The starting design was a 114-residue nanobody that sat against an Imm8 family immunity protein from Gammaproteobacteria, using its framework face as well as all three CDR loops.

Target sequence: RYITRKVRLKPEVKSYDCIDYDPIDTYKFDDPDDVDFWINFTIGPVDFDGGDNFQVRVATFSNIGRNESPRHCILIDKFSFSQVISKVSEFLSKCEGRDWEEVSIKLSEFMCWEFQDYKPYREE

Starting nanobody: QVQLQESGGGLVQAGGSLRLSCAASGSVSGDDYMGWYRQAPGKQREFVAISHEPDIYYAGSVKGRFTISRDNAKNTVYLQMNSLEPEDTAVYYCNVITPTSGYWGQGTQVTVSA

Structure prediction before any mutation:
């Protein structure tokens, strides 16, 4: 008697945007050694359409202020979009789960999840 | 809930050396950033050095003169400051950054006389 293997969901970046620096992937910063801004990532399961929005702060070490919380922050020495994507992808590789709720909880340790504190819908 | 205690500051003549220490209480892992910032009177706080093992980063103004190191068994980060210049005069702050929180010490004064 064989037990059916459970399918594990893997997250992937579906899209990204940044209101302040558009388009962020080609934007030329005047001083890439001194940045502090937020990027939105739409992240969802591989092979499924859509996803949830997660926001992450990207800051150079020069911008960590007194008494600020660095929660949901990617710290870099010099801005590079490819470096940011690499760090996000590395993090996503650690975030597999049995369902999207499990994946989203893991993602929320490092990114600001739009559904923070969401309670599951109960069917009648 | 990381508490940080800096030590090792003081007065030194230009060309001299000092070693700063910062002991952290609580859980600090090798994945956490530990480092140093400084603030001179009338200036904004500036980055000095940070360790995020195995990577180490320095501000350009101190590279080659300052060395950051860690002793993870003691939850302690060090800043060896050599070839000190009057421009290095500042309050030096220890900093620990975890994925969820940032922690700062109260600072230690370093004064470099001409």
């Amino acid at each position: 008697r064989y037990i059916t293997r459970k399918v594990r969901l893997k997250p992937e970046v579906k899209s990204y945007d940044c209101i302040d620096y558009d388009p962020i992937d080609t934007y030329k910063f005047d001083d890439p050694d001194d940045v502090d801004f937020w990027i939105n990532f739409t992240i969802g399961p591989v092979d499924f359409d859509g996803g949830d929005n997660f926001q992450v702060r990207v800051a150079t070490f020069s911008n960590i202020g007194r008494n600020e919380s660095p929660r949901h922050c990617i710290l870099i020495d010099k801005f590079s979009f490819s470096q940011v994507i690499s760090k996000v992808s590395e993090f996503l590789s650690k975030c597999e789960g049995r369902d999207w709720e499990e994946v989203s909880i893991k993602l929320s340790e490092f990114m600001c999840w739009e559904f923070q504190d969401y309670k599951p819908y109960r069917e009648e | 809930q990381v508490q940080l205690q800096e030590s090792g500051g003081g007065l030194v003549q230009a060309g001299g050396s000092l070693r700063l220490s910062c002991a952290a209480s609580g859980s600090v892992s090798g994945d956490d950033y530990m480092g140093w910032y400084r603030q001179a009177p009338g200036k904004q706080r500036e980055f000095v050095a940070i360790s995020h093992e195995p990577d180490i980063y320095y501000a350009g103004s101190v590279k080659g003169r300052f060395t950051i190191s860690r002793d993870n068994a003691k939850n302690t980060v060090y800043l060896q400051m050599n070839s000190l210049e009057p421009e290095d005069t500042a309050v030096y702050y220890c900093n620990v950054i975890t994925p969820t929180s940032g922690y700062w010490g109260q600072g230690t004064q370093v004064t470099v006389s001409a």

Residues are numbered sequentially along each chain, not by an antibody scheme. The binder's Tyr33 (CDR1), Tyr37 and Phe47 (framework), and Ile50 and Tyr57 (CDR2) gathered around Phe61, on a target helix, and Tyr37 also hydrogen-bonded to its backbone. Tyr33 extended to Leu75 on a target strand, and Tyr57 to Asp77 in a target loop. In CDR3, Ile97 lay against target Ile64, Pro70 and Leu75, and Pro99 met target Phe110. Framework Trp104 rested on target Ile64.

All structures and effects on binding were computed, not measured, with designs ranked by a model's assessment of the interface. Each design was made from the best one so far, called the parent.

Design 1, Y33R/Y57N, ranked far worse than the starting parent. Both binder tyrosines had laid their rings against target Phe61, and the edits put a long, charged side chain and a short amide in their place. No reliable pose emerged, so the new contacts were unknown, but losing aromatic cover for a hydrophobic target residue was a plausible cause.

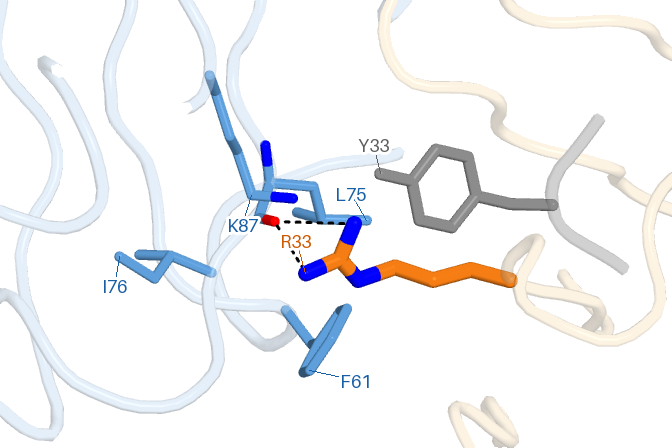
Y33R beside target Phe61, Leu75, Ile76 and Lys87, with the old side chain gray, the new one orange and target residues blue. Only one of the repeated predictions is pictured each time, with dashes for its possible hydrogen bonds; a bond that most other predictions lack is treated as absent in the text.

Design 2 carried I50V/Y57H/P99D and ranked worse. Valine and histidine offered less nonpolar surface where the binder had met target Phe61, while aspartate brought a charge to the spot where proline had touched target Phe110. The nanobody could not be placed with confidence, and any of these edits might have been responsible.

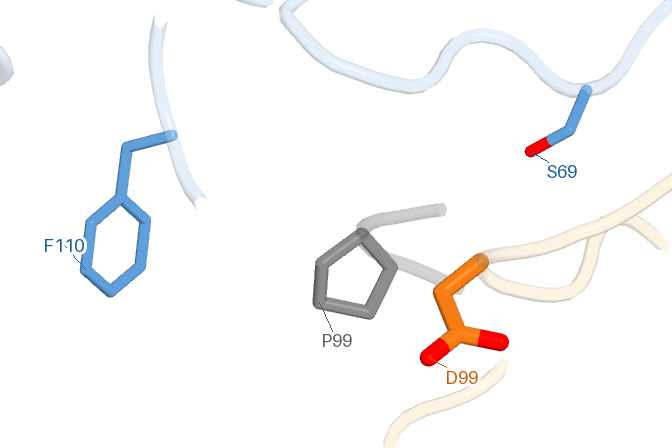
P99D with target Ser69 and Phe110.

With I50F/I97G/T98L, design 3 ranked far worse. Glycine removed the binder side chain that had spanned target Ile64, Pro70 and Leu75, and phenylalanine may have crowded the space around target Phe61. Binder Thr98 had only grazed target Pro70. These readings rested on the parent's structure, since the variant had no dependable pose.

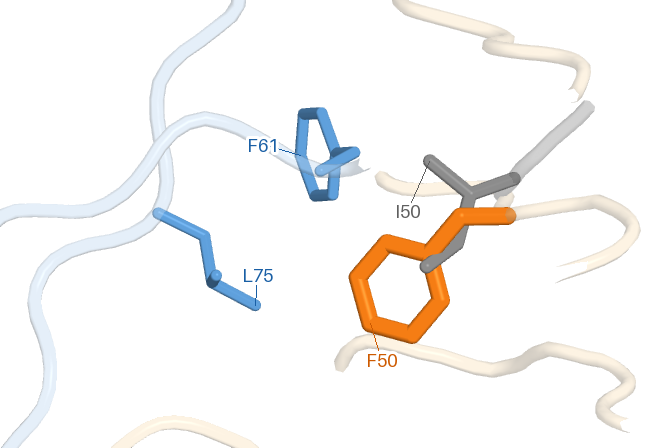
I50F near target Phe61 and Leu75.

Y33D/Y57F, in design 4, also ranked far worse. Phenylalanine preserved the ring at binder position 57, whereas aspartate at 33 put a small carboxylate where a ring had covered target Phe61 and Leu75. Burying a charge against nonpolar groups is costly, which made Y33D the likelier cause, although the pose was uncertain and neither edit was tested alone.

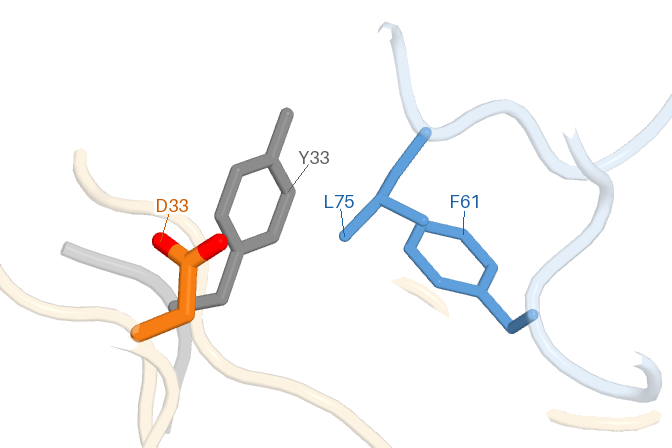
Y33D next to target Phe61 and Leu75.

Design 5 combined Y33I/G102K and ranked far worse. Isoleucine kept binder position 33 hydrophobic but lacked tyrosine's flat face and reach. In CDR3, Gly102 had lightly touched Glu68 and Pro70 of a target loop. A lysine there might in principle have paired with the glutamate, but no trustworthy pose supported that idea.

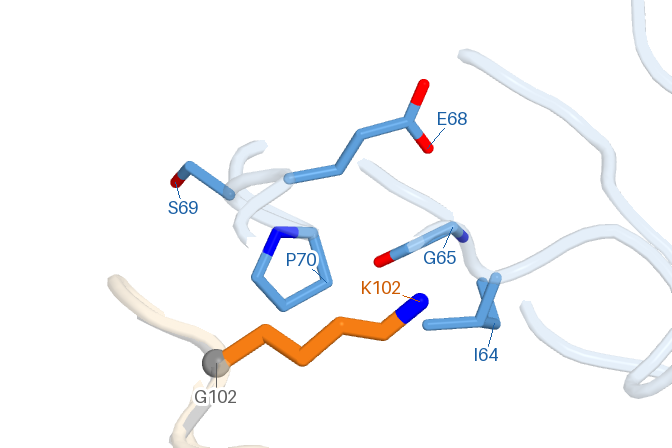
G102K laid onto the parent's pose, with target Ile64, Gly65, Glu68, Ser69 and Pro70.

The edits I50G/T100V left design 6 ranked far worse. Binder Ile50 had pressed against target Phe61, while Thr100 had only skimmed target Arg71 and Glu109. Glycine could have opened a gap beside Phe61 and loosened the CDR2 backbone, though the complex was too uncertain to show it.

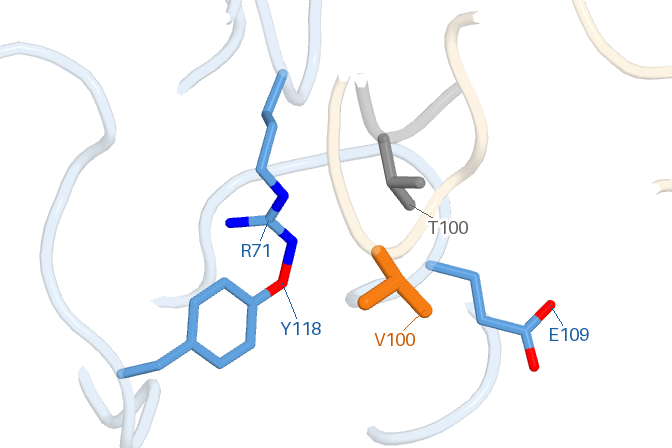
T100V among target Arg71, Glu109 and Tyr118.

Design 7, I97A/T98R, ranked worse. Alanine cut binder Ile97 back to a methyl group, probably too short to bridge target Ile64, Pro70 and Leu75. Arginine added bulk and charge where binder Thr98 had hardly reached Pro70. Neither new side chain could be located reliably.

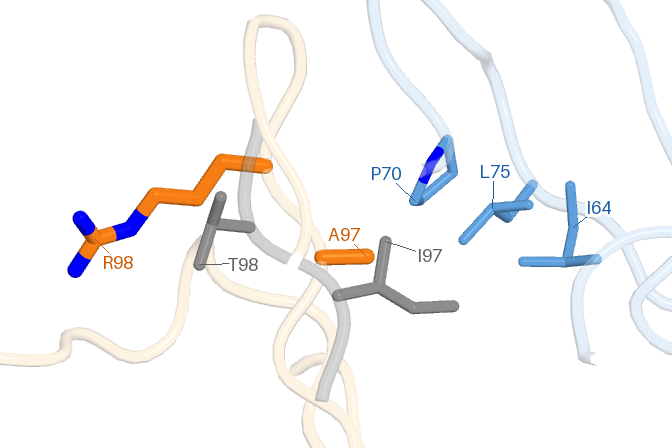
I97A/T98R with target Ile64, Pro70 and Leu75.

Design 8 introduced Y33M/Y57V/S101W and ranked far worse. Methionine and valine were nonpolar replacements for the rings beside target Phe61, hinting that hydrophobicity alone was insufficient there. However, tryptophan also greatly enlarged binder position 101, previously at the edge of target Pro70, and no settled pose helped separate the effects.

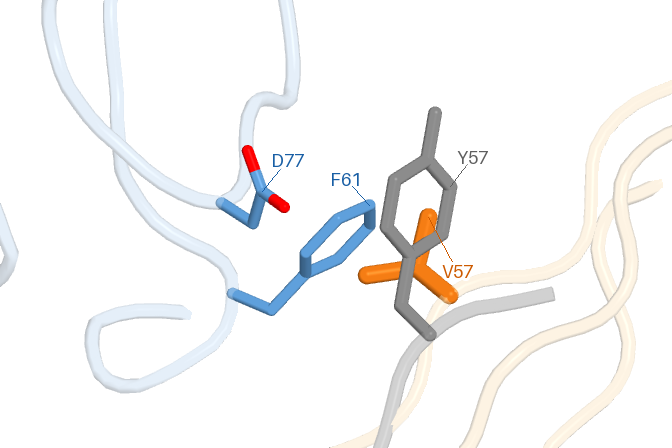
Y57V beside target Phe61 and Asp77.

For Y33L/Y57R/P99R, design 9, the ranking was far worse. Arginine at binder position 57 might have complemented target Asp77, but the design gave up both tyrosine rings next to target Phe61 and put a charge where proline had met target Phe110. With its placement unresolved, there was no evidence of a compensating salt bridge.

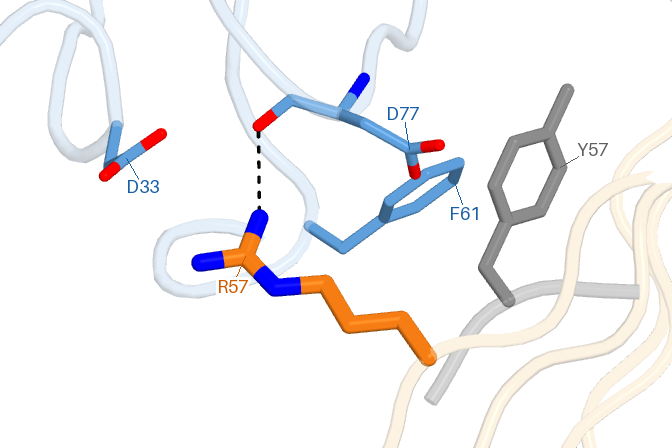
Y57R with target Asp33, Phe61 and Asp77.

Design 10, Y33S/S101P, ranked far worse, leaving the starting design as parent. Serine retained a hydroxyl at binder position 33 without the ring that had contacted target Phe61 and Leu75. Proline may also have constrained CDR3 near target Pro70. Again, no credible pose was available to check either explanation.

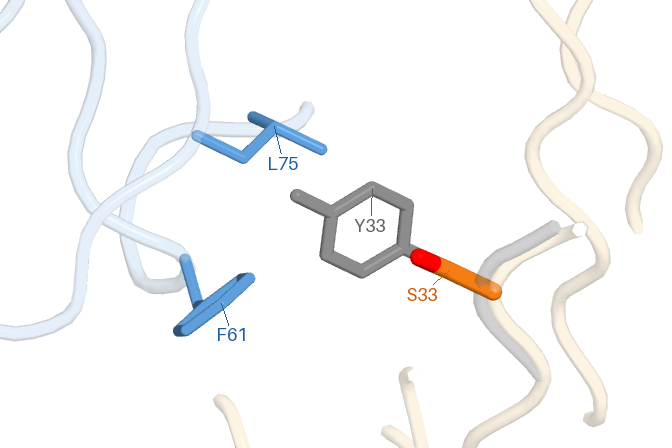
Y33S laid onto the parent's pose, next to target Phe61 and Leu75.

Design 11, T100F/G102Q, ranked better and became the parent. Where binder Gly102 had scarcely touched the target loop, glutamine packed against target Ile64 and Pro70 and hydrogen-bonded to the backbone of Glu68. Its methylene groups can rest on nonpolar side chains while its amide reaches exposed backbone. Binder Phe100 merely brushed target Ser69 and Pro70, as threonine had brushed Arg71 and Glu109. The contacts thus pointed toward G102Q, although it was not isolated.

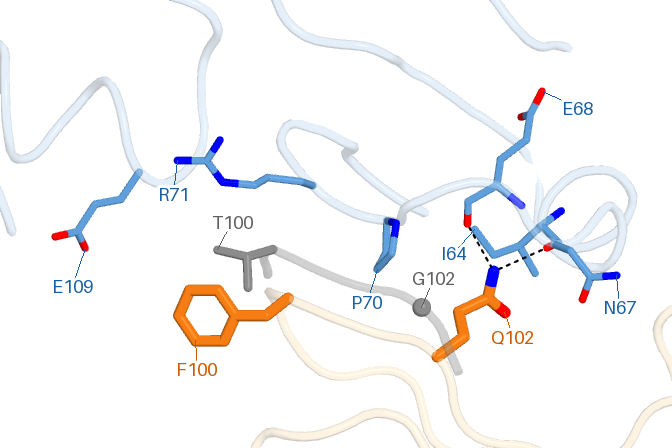
T100F/G102Q with target Ile64, Asn67, Glu68, Pro70, Arg71 and Glu109.

Y33D/Y57N/F100Y made design 12 rank far worse than this new parent. Tyrosine added only a hydroxyl to the lightly engaged binder Phe100, while the other edits replaced the rings against target Phe61 with short polar groups. That loss seemed the more probable explanation, and as in the earlier designs lacking those rings, the pose was unreliable.

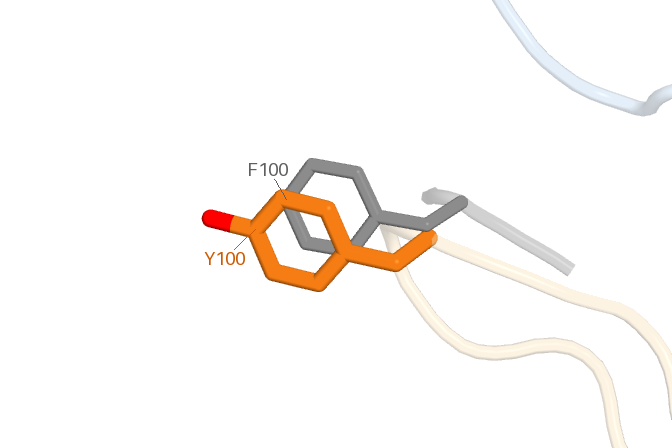
F100Y laid onto the parent's pose, with no target residue close enough to be drawn.

Design 13 carried I97V/S101L and ranked worse. Binder Val97 still contacted target Pro70 and Leu75, and Leu101 made no more of Pro70 than serine had. Binder Tyr33 even gained a hydrogen bond to the backbone of target Leu75. The contacts did not explain the decline, though valine, one carbon smaller, may have filled the site less snugly.

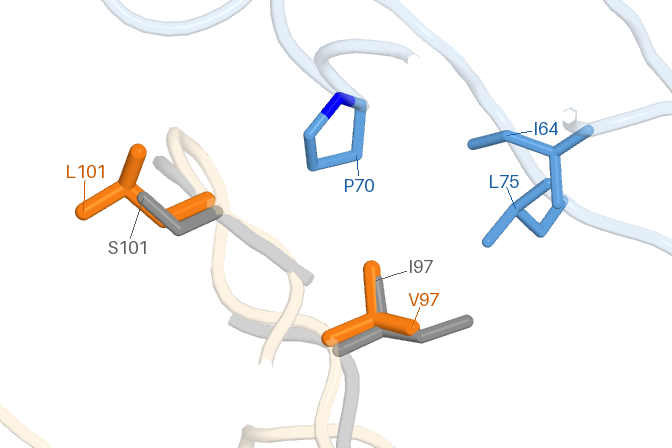
I97V/S101L near target Ile64, Pro70 and Leu75.

With H52N/S101E, design 14 ranked better, and both edits were carried forward. Binder position 52, in CDR2, had no persistent target contact before or after, and Glu101 only grazed target Pro70, as serine had. A negative charge in the neighborhood of target Arg71 might have helped, but the direct contacts gave no reason for the gain.

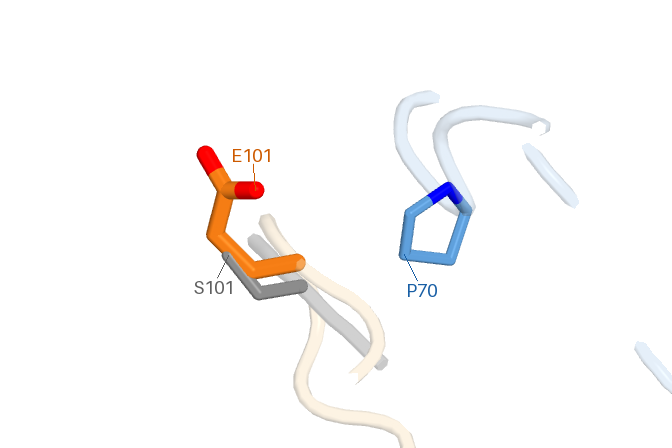
S101E beside target Pro70.

Design 15, Y33H/I97V/E101R, ranked far worse. Binder His33 stayed against target Phe61 but lost tyrosine's contact with Leu75, suggesting that the smaller, more polar ring could not cover both. Binder Val97 kept the contacts with target Pro70 and Leu75, and Arg101 remained marginal at Pro70 despite reversing the charge. Since I97V had already appeared in a worse-ranked design, the histidine could not take all the blame.

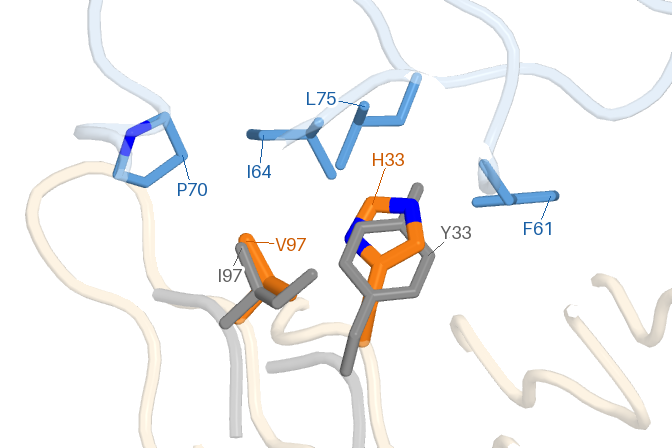
Y33H/I97V with target Phe61, Ile64, Pro70 and Leu75.

P99L/F100T/Q102I, in design 16, ranked about level with the parent, which was retained. In that parent, binder Pro99 only skimmed target Pro70 and Arg71, whereas leucine reached Phe110 on a target helix. Binder Thr100 lay against target Arg71, as Phe100 by then did. Binder Ile102 kept target Pro70 but lost glutamine's packing with Ile64 and its hydrogen bonds to the Gly65 and Glu68 backbone, which a hydrocarbon side chain cannot make. Framework Arg45 also lost contact with target Arg66. Gains and losses may have cancelled.

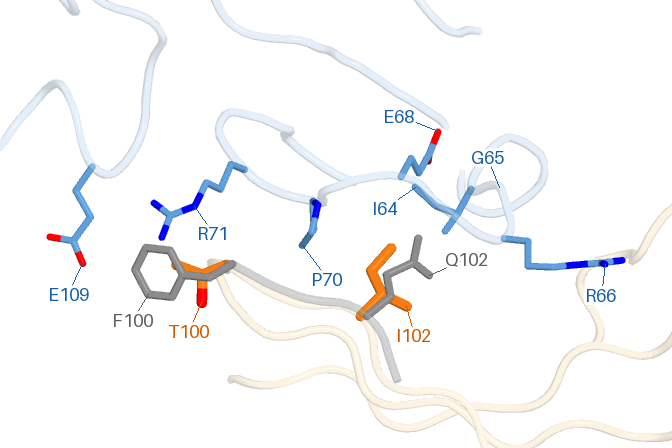
F100T/Q102I among target Ile64, Gly65, Arg66, Glu68, Pro70, Arg71 and Glu109.

Design 17 combined I97T/F100E and ranked worse. The smaller, more polar binder Thr97 held on to target Pro70 but no longer reached Leu75. Binder Glu100 traded phenylalanine's packing against target Arg71 for glancing contacts with Ser69, Pro70 and Arg71, and formed no salt bridge despite its complementary charge. Either loss of packing could have mattered.

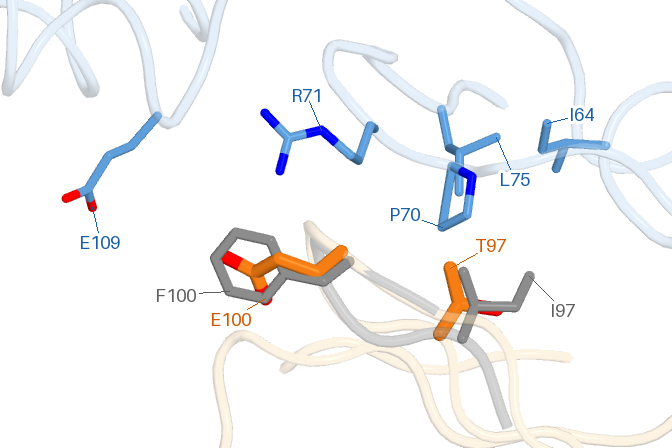
I97T/F100E with target Ile64, Pro70, Arg71, Leu75 and Glu109.

Design 18, G30V/D55N/P99L, ranked better and took over as parent. Binder Leu99 again exchanged proline's faint contacts for packing against target Phe110, this time with binder Gln102 still present. Framework Arg45 gained a hydrogen bond to the backbone of target Ile64. Binder positions 30 (CDR1) and 55 (CDR2) had no lasting target contact in either form. Leucine's nonpolar fit against the ring was the most direct explanation, though indirect effects of the other edits remained possible.

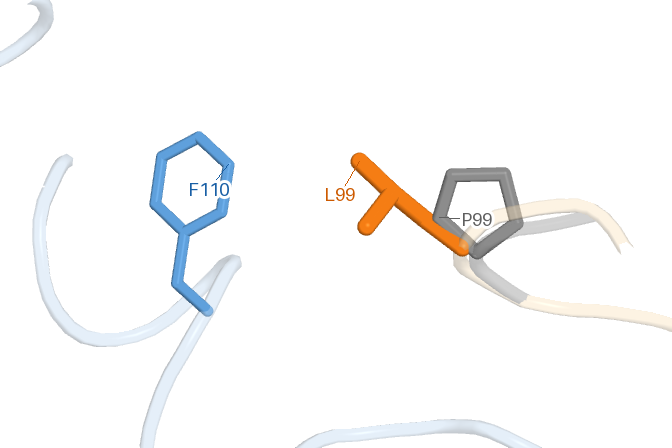
P99L beside target Phe110.

With Y57W/L99V, design 19 ranked worse. Binder Trp57 contacted target Phe61 and Asp77, just as tyrosine had. Binder Val99 lost target Phe110 and only brushed Pro70, Arg71 and Glu109. Valine was probably too short to reach the ring, although a cost from the bulkier tryptophan could not be excluded.

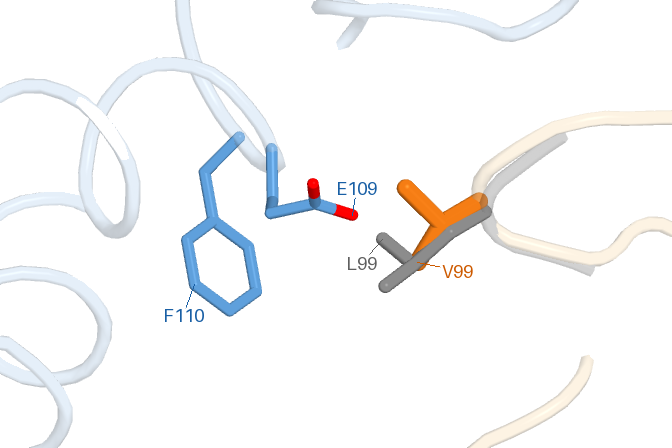
L99V near target Glu109 and Phe110.

Design 18 was the best overall, carrying G30V/H52N/D55N/P99L/T100F/S101E/G102Q. It ranked far better than the starting design, and its interface was predicted with moderate confidence.

Final nanobody: QVQLQESGGGLVQAGGSLRLSCAASGSVSVDDYMGWYRQAPGKQREFVAISNEPNIYYAGSVKGRFTISRDNAKNTVYLQMNSLEPEDTAVYYCNVITLFEQYWGQGTQVTVSA

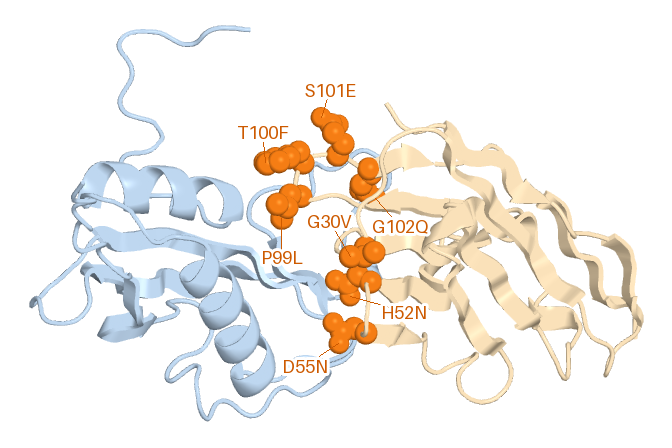
The whole final complex, with the target pale blue, the binder pale orange and side chains that differ from the start as orange spheres.

The predictions favored a binder that enclosed target Phe61 in aromatic and hydrophobic side chains, here Tyr33, Phe47, Ile50 and Tyr57, with Tyr37 bonding to its backbone. Binder position 33 appeared to need a ring large enough to reach target Leu75 as well: every design that replaced the tyrosine ranked far worse, although each carried other edits. With the same caveat, tyrosine remained the preferred residue at binder position 57 and isoleucine at 50 and 97, the latter bridging target Pro70 and Leu75.

Around that core, the predictions favored polar groups able to reach the backbone of the target loop from Ile64 to Glu68, supplied by binder Gln102, Arg45 and Trp104. They also favored a nonpolar side chain with leucine's reach at binder position 99, against target Phe110. Binder Phe100 lay against target Arg71 and Glu109, though the case for that particular residue was weaker, and contacts did not explain the other retained edits. The changes to avoid, on this computed evidence, were shrinking or charging the side chains around target Phe61, trimming binder Ile97 or Leu99, and giving up close packing for a charge pair that was merely possible.